Q: The target is a Fido domain-containing protein from Elsinoe, possibly just one domain of it, and the binder is a 68-residue minibinder.

Target sequence: MATIRSTHFLTAANVQTLHRLIMGMEIPLSQPSMLSSACESPANLQHYTGETNKFQIASHLAEKVARNHPFQDGNKRTSLLAADVFLRLNGAHLSVGGSQAIDELANAQVNVVTGRWTGEELGKYYQKIGTH

Starting design: EDIFKLFFENDIFQEIIYIIVESEDEEEIIEKLKKYAEKYDKNSEEFKQIKKVIDRVMAFVKKEKGGK

The predicted pose of the binder on its target:
Amino acid sequence: MATIRSTHFLTAANVQTLHRLIMGMEIPLSQPSMLSSACESPANLQHYTGETNKFQIASHLAEKVARNHPFQDGNKRTSLLAADVFLRLNGAHLSVGGSQAIDELANAQVNVVTGRWTGEELGKYYQKIGTH
Amino acid sequence: EDIFKLFFENDIFQEIIYIIVESEDEEEIIEKLKKYAEKYDKNSEEFKQIKKVIDRVMAFVKKEKGGK
């Protein structure tokens, strides 16, 4: 790559808007600092490790939102949407072929929350199903 | 109804996502979404889906202003 564009990261405000959209109501943050921490973590990953794989950065965001549990409800669905939005801002997206594919994506979030998958494994899954 | 699935099911959501992320507040989101919706016939599936997002955001604006 001769030229590197700046990565576009989501803010906590962006993620709160996404969360409200999918929940259909305001659901309070249980720990606002946990949302801020989750939203800052992808930039920290990139900065400290040199990670350039957008799907690994996206899965890191999803892992932190789902595991940090910043909202009282809807954290897993919000984590998945935030990852896809991050990818779309950065020239990729998760490919979906209908509601069954969406259910498979949601199950990947369950794997991360339950410890069956690491964030790295989630990122490999995203890369397998993603388009850039 | 299930707006979560809409984000993954339709090509229009790329533009909707840009509008949501790049706008400063919900009023700007609504304004830009309405303008984007004008590209589509009001009977199209695309218009209906953009309208669902508009309606959802409008409900938050009303709730925040009149939630007393």

How does this design sit on the target?

A: Every structure and binding effect here is a model's prediction, and none is an experimental finding. The binder's first helix lays F4, F7 and F8 on a largely hydrophobic patch that includes target I22, L80, L81 and I102. Its second helix runs past target N14, L21, V85, R88 and L89. Binder E26 forms a salt bridge with target R20, while R56 and F60, in the fourth helix, cover target L21 and the loop just beyond it.

Q: Taking the best design so far as the parent sequence, does the I17→A variant gain or lose affinity?

A: Neither; predicted affinity is conserved, and the parent stays. From the second helix, isoleucine reaches target V85, R88 and L89, whereas alanine reaches only V85. Binder I20 picks up target L18, which may offset the loss.

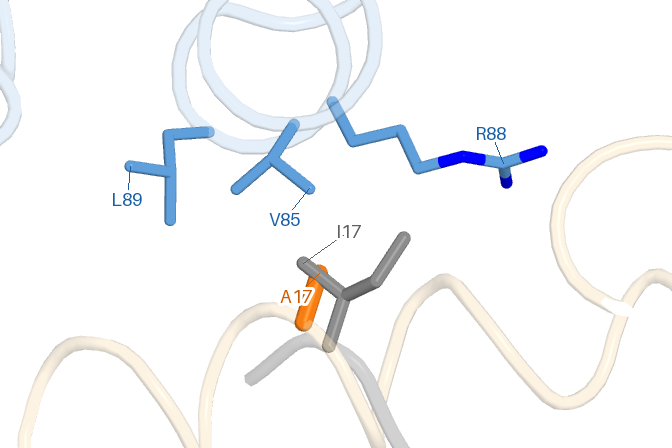
I17→A near target V85, R88 and L89, with the old side chain gray, the new one orange and target residues blue. Only one of the repeated predictions is pictured each time, with dashes for its possible hydrogen bonds; the text follows the consensus of the predictions, so the two can differ.

Q: Characterise the effect of Q14→D on binding.

A: Neutral: modelled binding is essentially unaltered, so the mutation is not kept. This second-helix glutamine lies against target R88 and hydrogen-bonds to its side chain and backbone. Aspartate substitutes a salt bridge to the same arginine, apparently an even trade.

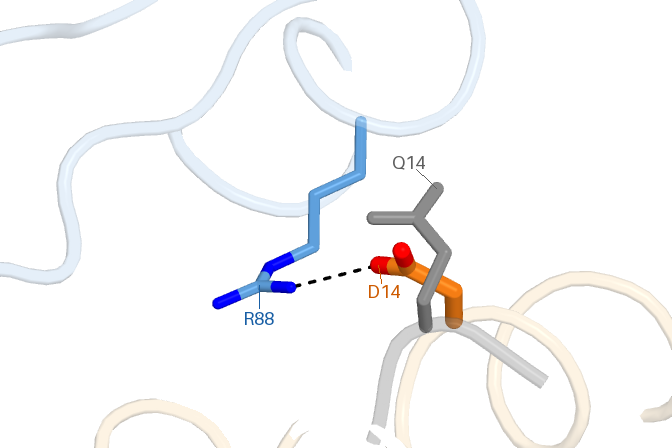
Q14→D beside target R88.

Q: What's the binding outcome of F4→R with Y18→H?

A: A predicted reduction, and the pair is dropped. Binder F4 nestles among target I22, R77, L80 and I102, but arginine finds no lasting contact, and binder K5 and E9 lose I102 too. Histidine still meets target L89, as tyrosine does. Putting a charge in a greasy pocket beside R77 is the likelier cause, though the mutations are not separated.

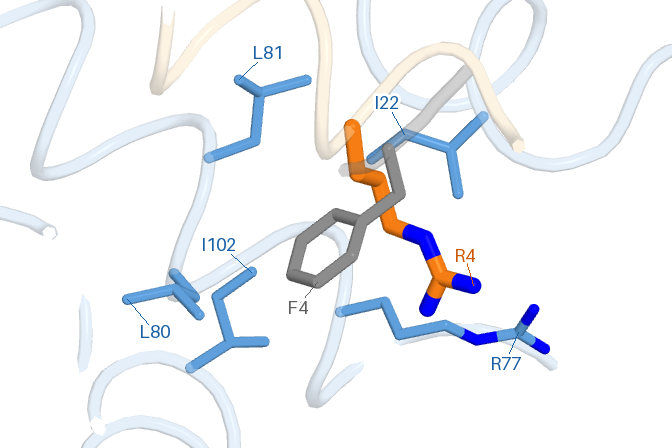
F4→R with target I22, R77, L80, L81 and I102.

Q: Say what F7→H with V21→I does to the interaction.

A: It is predicted to loosen it, so the parent stands. Histidine keeps the phenylalanine's contact with target L81 and adds a hydrogen bond to D84. Isoleucine keeps the valine's contacts with target N14 and L89 and adds V85. However, binder F4 loses target I22, and binder Q14 and I17 lose some of their hold on R88. Local gains may cost fit elsewhere, and either mutation could be responsible.

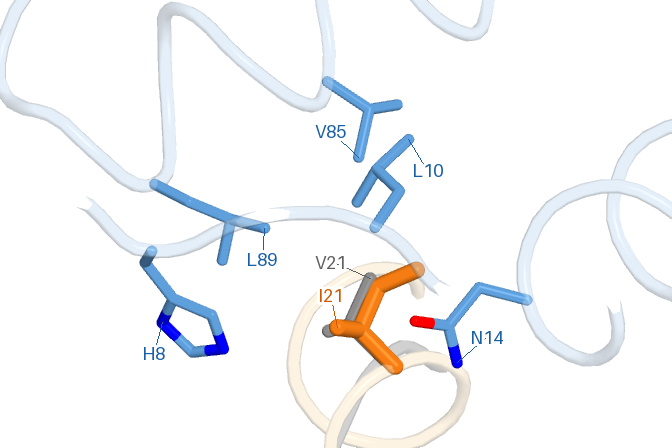
V21→I with target H8, L10, N14, V85 and L89.

Q: Does the K5→T variant gain or lose affinity?

A: Neither; computed affinity holds, and the parent is unchanged. Both side chains lean from the first helix onto target I102, suggesting that this contact needs neither lysine's length nor its charge.

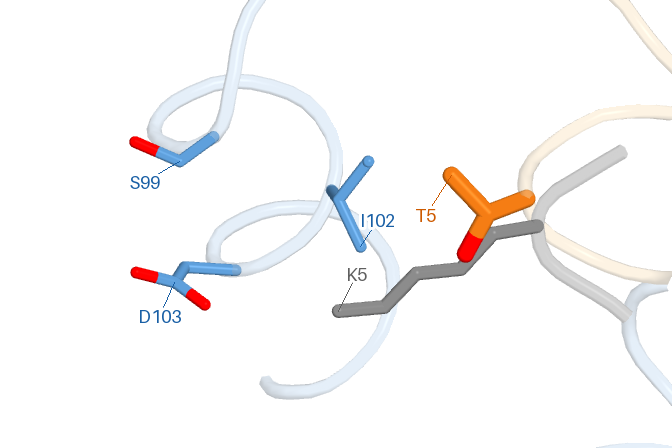
K5→T near target S99, I102 and D103.

Q: How would you characterise Q14→D combined with R56→V?

A: As neutral in the predictions, and neither is carried forward. Aspartate again pairs with target R88. Binder R56 covers target L21 and G24 and hydrogen-bonds to the L21 backbone, while valine only grazes L21. Elsewhere, binder F8 gains target L94 and I12 bonds to R88, while F4 loses target I22 and I20 loses T17. The arginine seems dispensable in this setting.

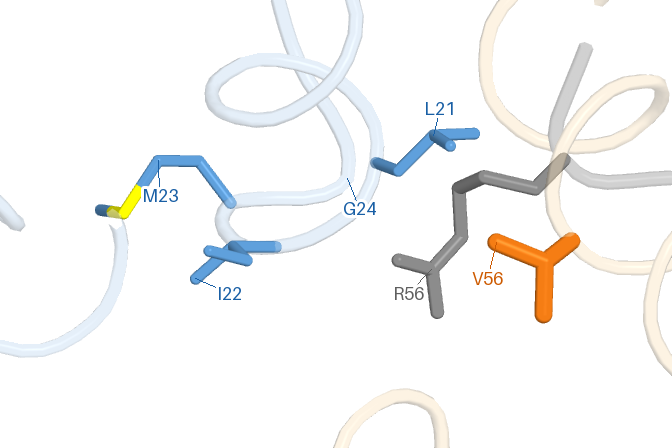
R56→V beside target L21, I22, M23 and G24.

Q: What's the binding outcome of V21→L?

A: A reduction in predicted binding, so valine stays. Leucine still touches target N14 and L89, but the backbone hydrogen bond to N14 disappears. Binder F4, I20 and R56 lose their packing against target I22, T17 and L21 respectively, although R56 gains a hydrogen bond to the I22 backbone. The larger side chain may keep the second helix from seating closely.

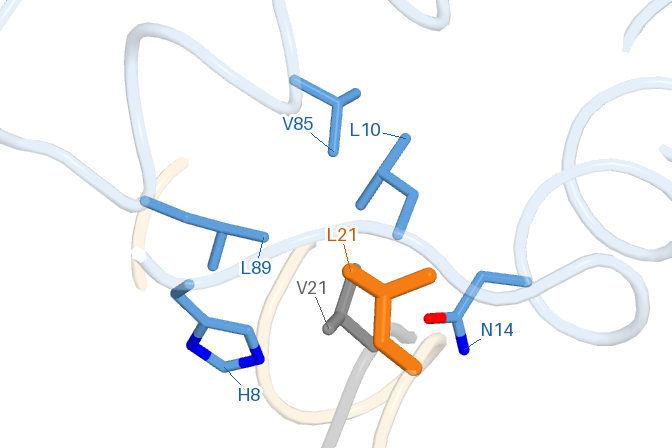
V21→L with target H8, L10, N14, V85 and L89.

Q: What does I3→W do to the interaction?

A: Nothing notable; the modelled interaction holds, and the parent is retained. Tryptophan rests on target I22 as isoleucine does. Binder F7 also gains I22, while binder Q14 and I17 give up contacts with target R88. There appears to be room for bulk near the start of the first helix, but no reward for it.

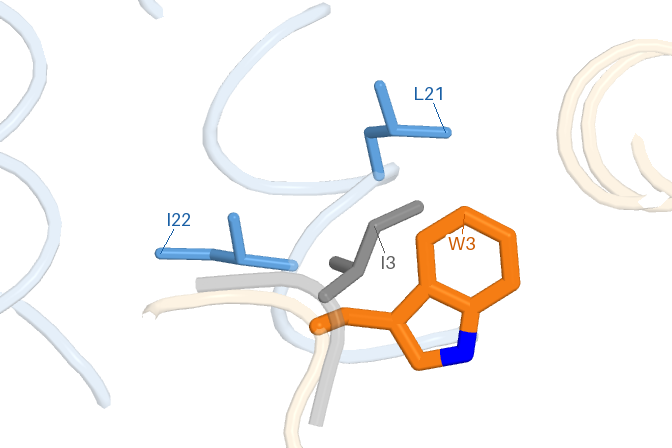
I3→W beside target L21 and I22.

Q: Does a variant with F4→N and E64→W gain or lose affinity?

A: It loses a great deal of predicted affinity and is discarded. It cannot be placed reliably on the target, so its contacts are unknown. In the parent, F4 fills the pocket at target I22, R77, L80 and I102, while E64 merely brushes target R20. A small polar residue would fill that pocket poorly, but the tryptophan may contribute as well.

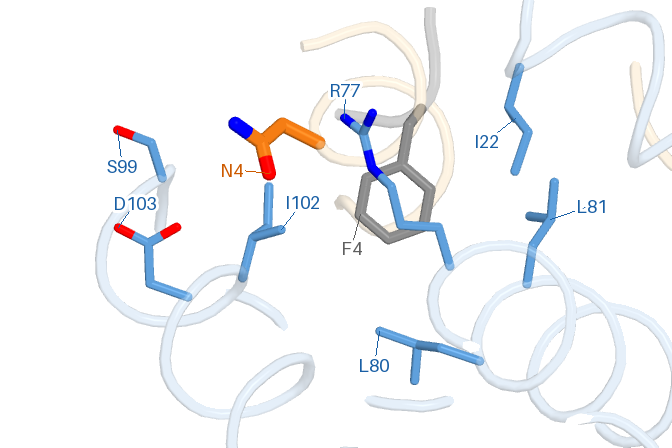
F4→N, with the variant laid onto the parent's pose, near target I22, R77, L80, L81 and I102.

Q: Characterise the effect of F13→P with K63→R.

A: Favourable: predicted binding improves, and this variant becomes the parent sequence. The contacts do little to explain it. Binder position 13 has no stable target contact before or after, and either residue at 63 just skims target M25. Binder R56 gains a hydrogen bond to the target I22 backbone, while F4 and K5 lose I102 and I20 loses T17. Proline might stiffen the loop before the second helix, but neither mutation is tested alone.

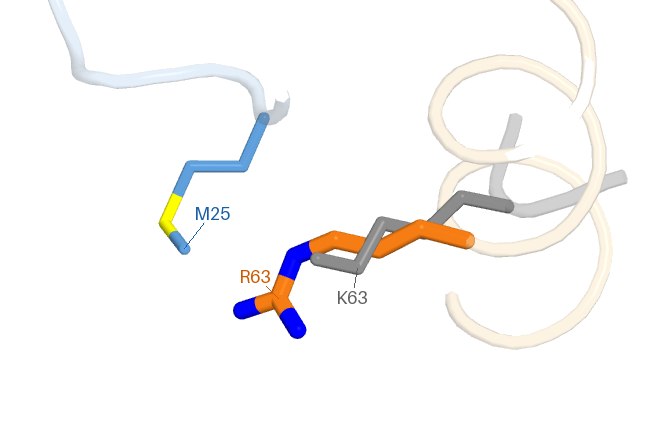
K63→R beside target M25.

Q: What's the binding outcome of F7→M with F8→V?

A: A predicted reduction, so both phenylalanines remain. Methionine keeps target L81 and adds a backbone hydrogen bond to R88. Binder F8 spans target L80, L81, D84, V96, I102 and L105, of which valine reaches only V96. Smaller contacts come and go elsewhere. The emptied pocket is the probable cause, although the methionine's share is unknown.

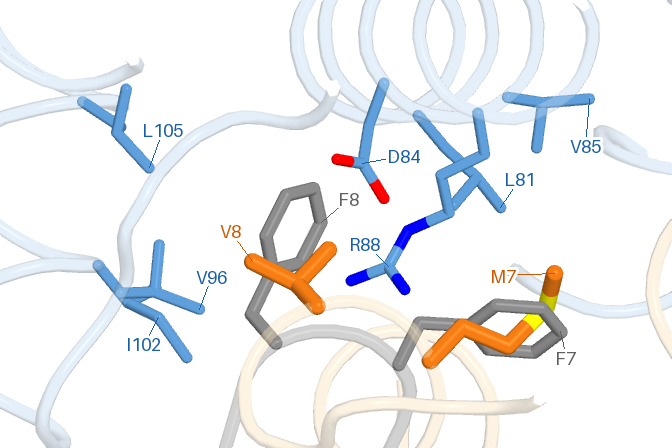
F7→M and F8→V with target L81, D84, V85, R88, V96, I102 and L105.

Q: Say what I17→S with F60→K does to the interaction.

A: It loosens it, by prediction, and the pair is set aside. Serine keeps target R88 but loses V85 and L89. In this parent, F60 lies on target R20, M25 and E26; lysine retains only R20, bringing like charges together. Since alanine is tolerated at binder position 17, repulsion is a reasonable suspect, though serine's polarity could also matter.

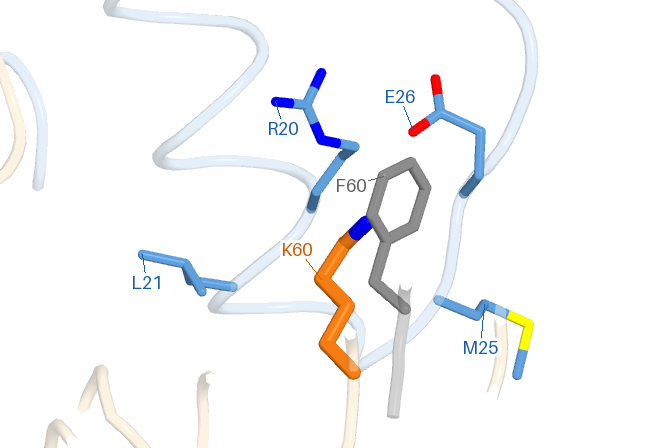
F60→K with target R20, L21, M25 and E26.

Q: Does the F60→W variant gain or lose affinity?

A: It loses predicted affinity and is not kept. Tryptophan leaves target R20, M25 and E26 for L21, and the binder shifts. Binder F7 gains target V85 and Q14 moves from R88 to L89, while F8 loses L81 and E9 loses I102. The larger ring may be too bulky for the phenylalanine's place.

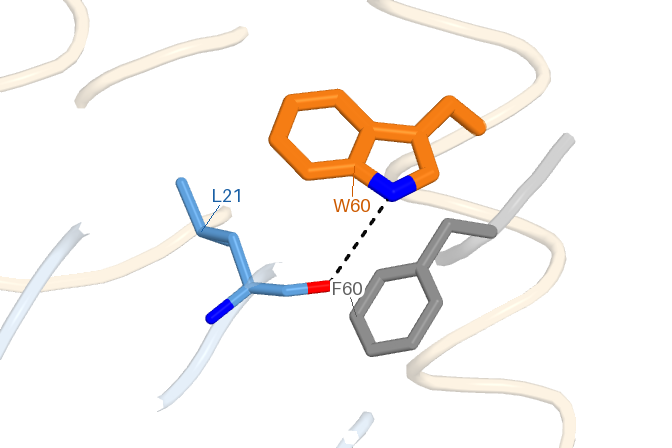
F60→W near target L21, with the parent laid onto the new pose.

Q: Characterise the effect of K5→E with E26→D.

A: Favourable: computed binding improves, and both join the parent sequence. Binder position 5 only grazes target I102 either way, and the shorter aspartate preserves the salt bridge to target R20. The binder shifts, with I3 and F4 gaining target L81 and F7 gaining V85, while F8 loses L81, Q14 loses R88 and I17 loses V85. These exchanges give no clear reason for the gain, and neither mutation can be credited alone.

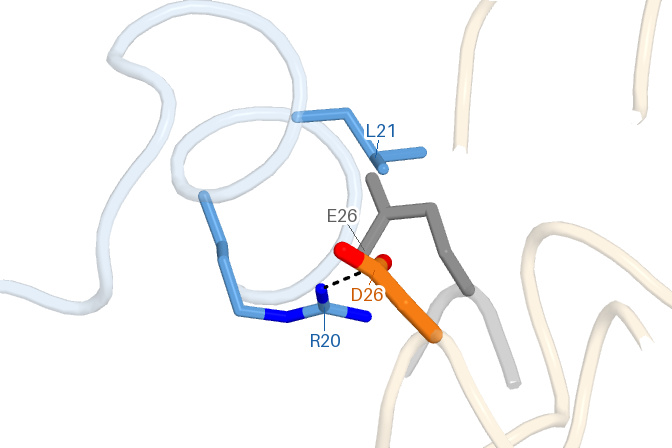
E26→D near target R20 and L21, with the previous parent laid onto the new pose.

Q: What's the binding outcome of F60→L?

A: A predicted improvement, giving a new parent sequence. In the shifted pose, phenylalanine touches only target L21, whereas leucine fits against R20, L21, G24 and M25. Binder Q14, I20 and V21 regain target R88, L21 and L89 respectively, as the first helix gives up its recent contacts with L81 and V85. A compact, uncharged side chain seems to suit this spot, consistent with the tryptophan and lysine variants.

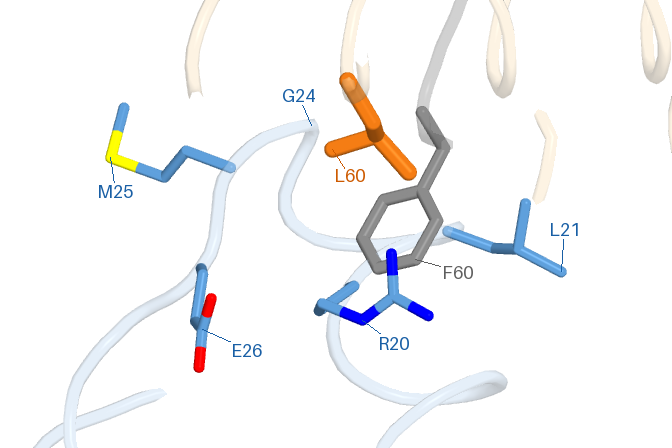
F60→L with target R20, L21, G24, M25 and E26, the previous parent laid onto the new pose.

Q: What does E1→M with D2→S do to the interaction?

A: It loosens the modelled interaction, so the parent stands. Neither position at the binder's tip holds a target contact, before or after. Yet the pose shifts, reversing the contact changes that F60→L brings elsewhere in the binder. Removing the negative charges might affect the start of the first helix, but the cause is unclear.

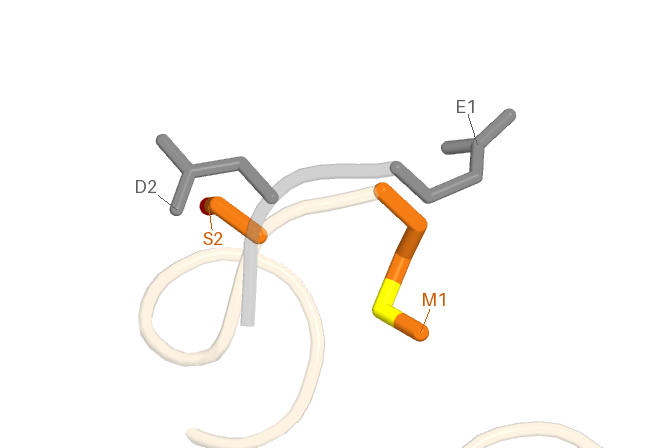
E1→M and D2→S, with no target residue close enough to draw.

Q: Does the I16→V variant gain or lose affinity?

A: Neither; predicted affinity is conserved, and isoleucine stays. Neither side chain at this second-helix position makes lasting contact with the target. Binder F4 loses target I102, at no evident cost.

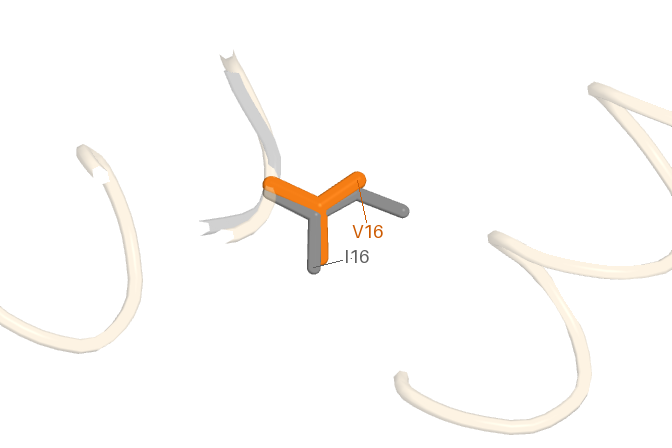
I16→V, with no target residue close enough to draw.

Q: Which design is best overall?

A: The one carrying K5→E, F13→P, E26→D, F60→L and K63→R. It is predicted to bind far better than the starting design, and its interface is modelled with confidence.

Final design: EDIFELFFENDIPQEIIYIIVESEDDEEIIEKLKKYAEKYDKNSEEFKQIKKVIDRVMALVKREKGGK

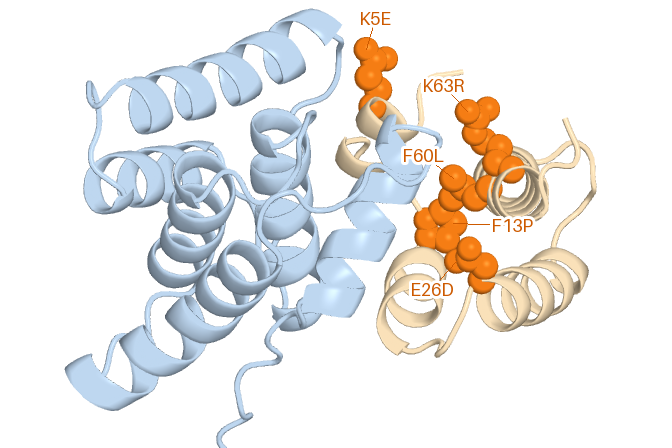
The final complex, with the target pale blue, the binder pale orange and side chains that differ from the start as orange spheres.

Q: What does this target want from a binder?

A: The predictions favour large hydrophobic side chains at binder positions 4 and 8, here phenylalanines, filling the patch around target L80, L81 and I102. They favour valine at binder position 21, close to target N14 and L89, and leucine at 60, against target R20, L21, G24 and M25. The best design also keeps F7 on target L81 and an acid at 26 paired with target R20, while either glutamine or aspartate at 14 serves target R88. Binder positions 3, 5, 16, 17 and 56 tolerate the neutral substitutions described.

The predictions argue against leucine at 21 and tryptophan at 60. Less certainly, because the evidence comes from paired mutations, they argue against a polar or charged residue at 4, a small one at 8, a positive charge at 60 beside target R20, and replacing the acidic residues at the binder's tip.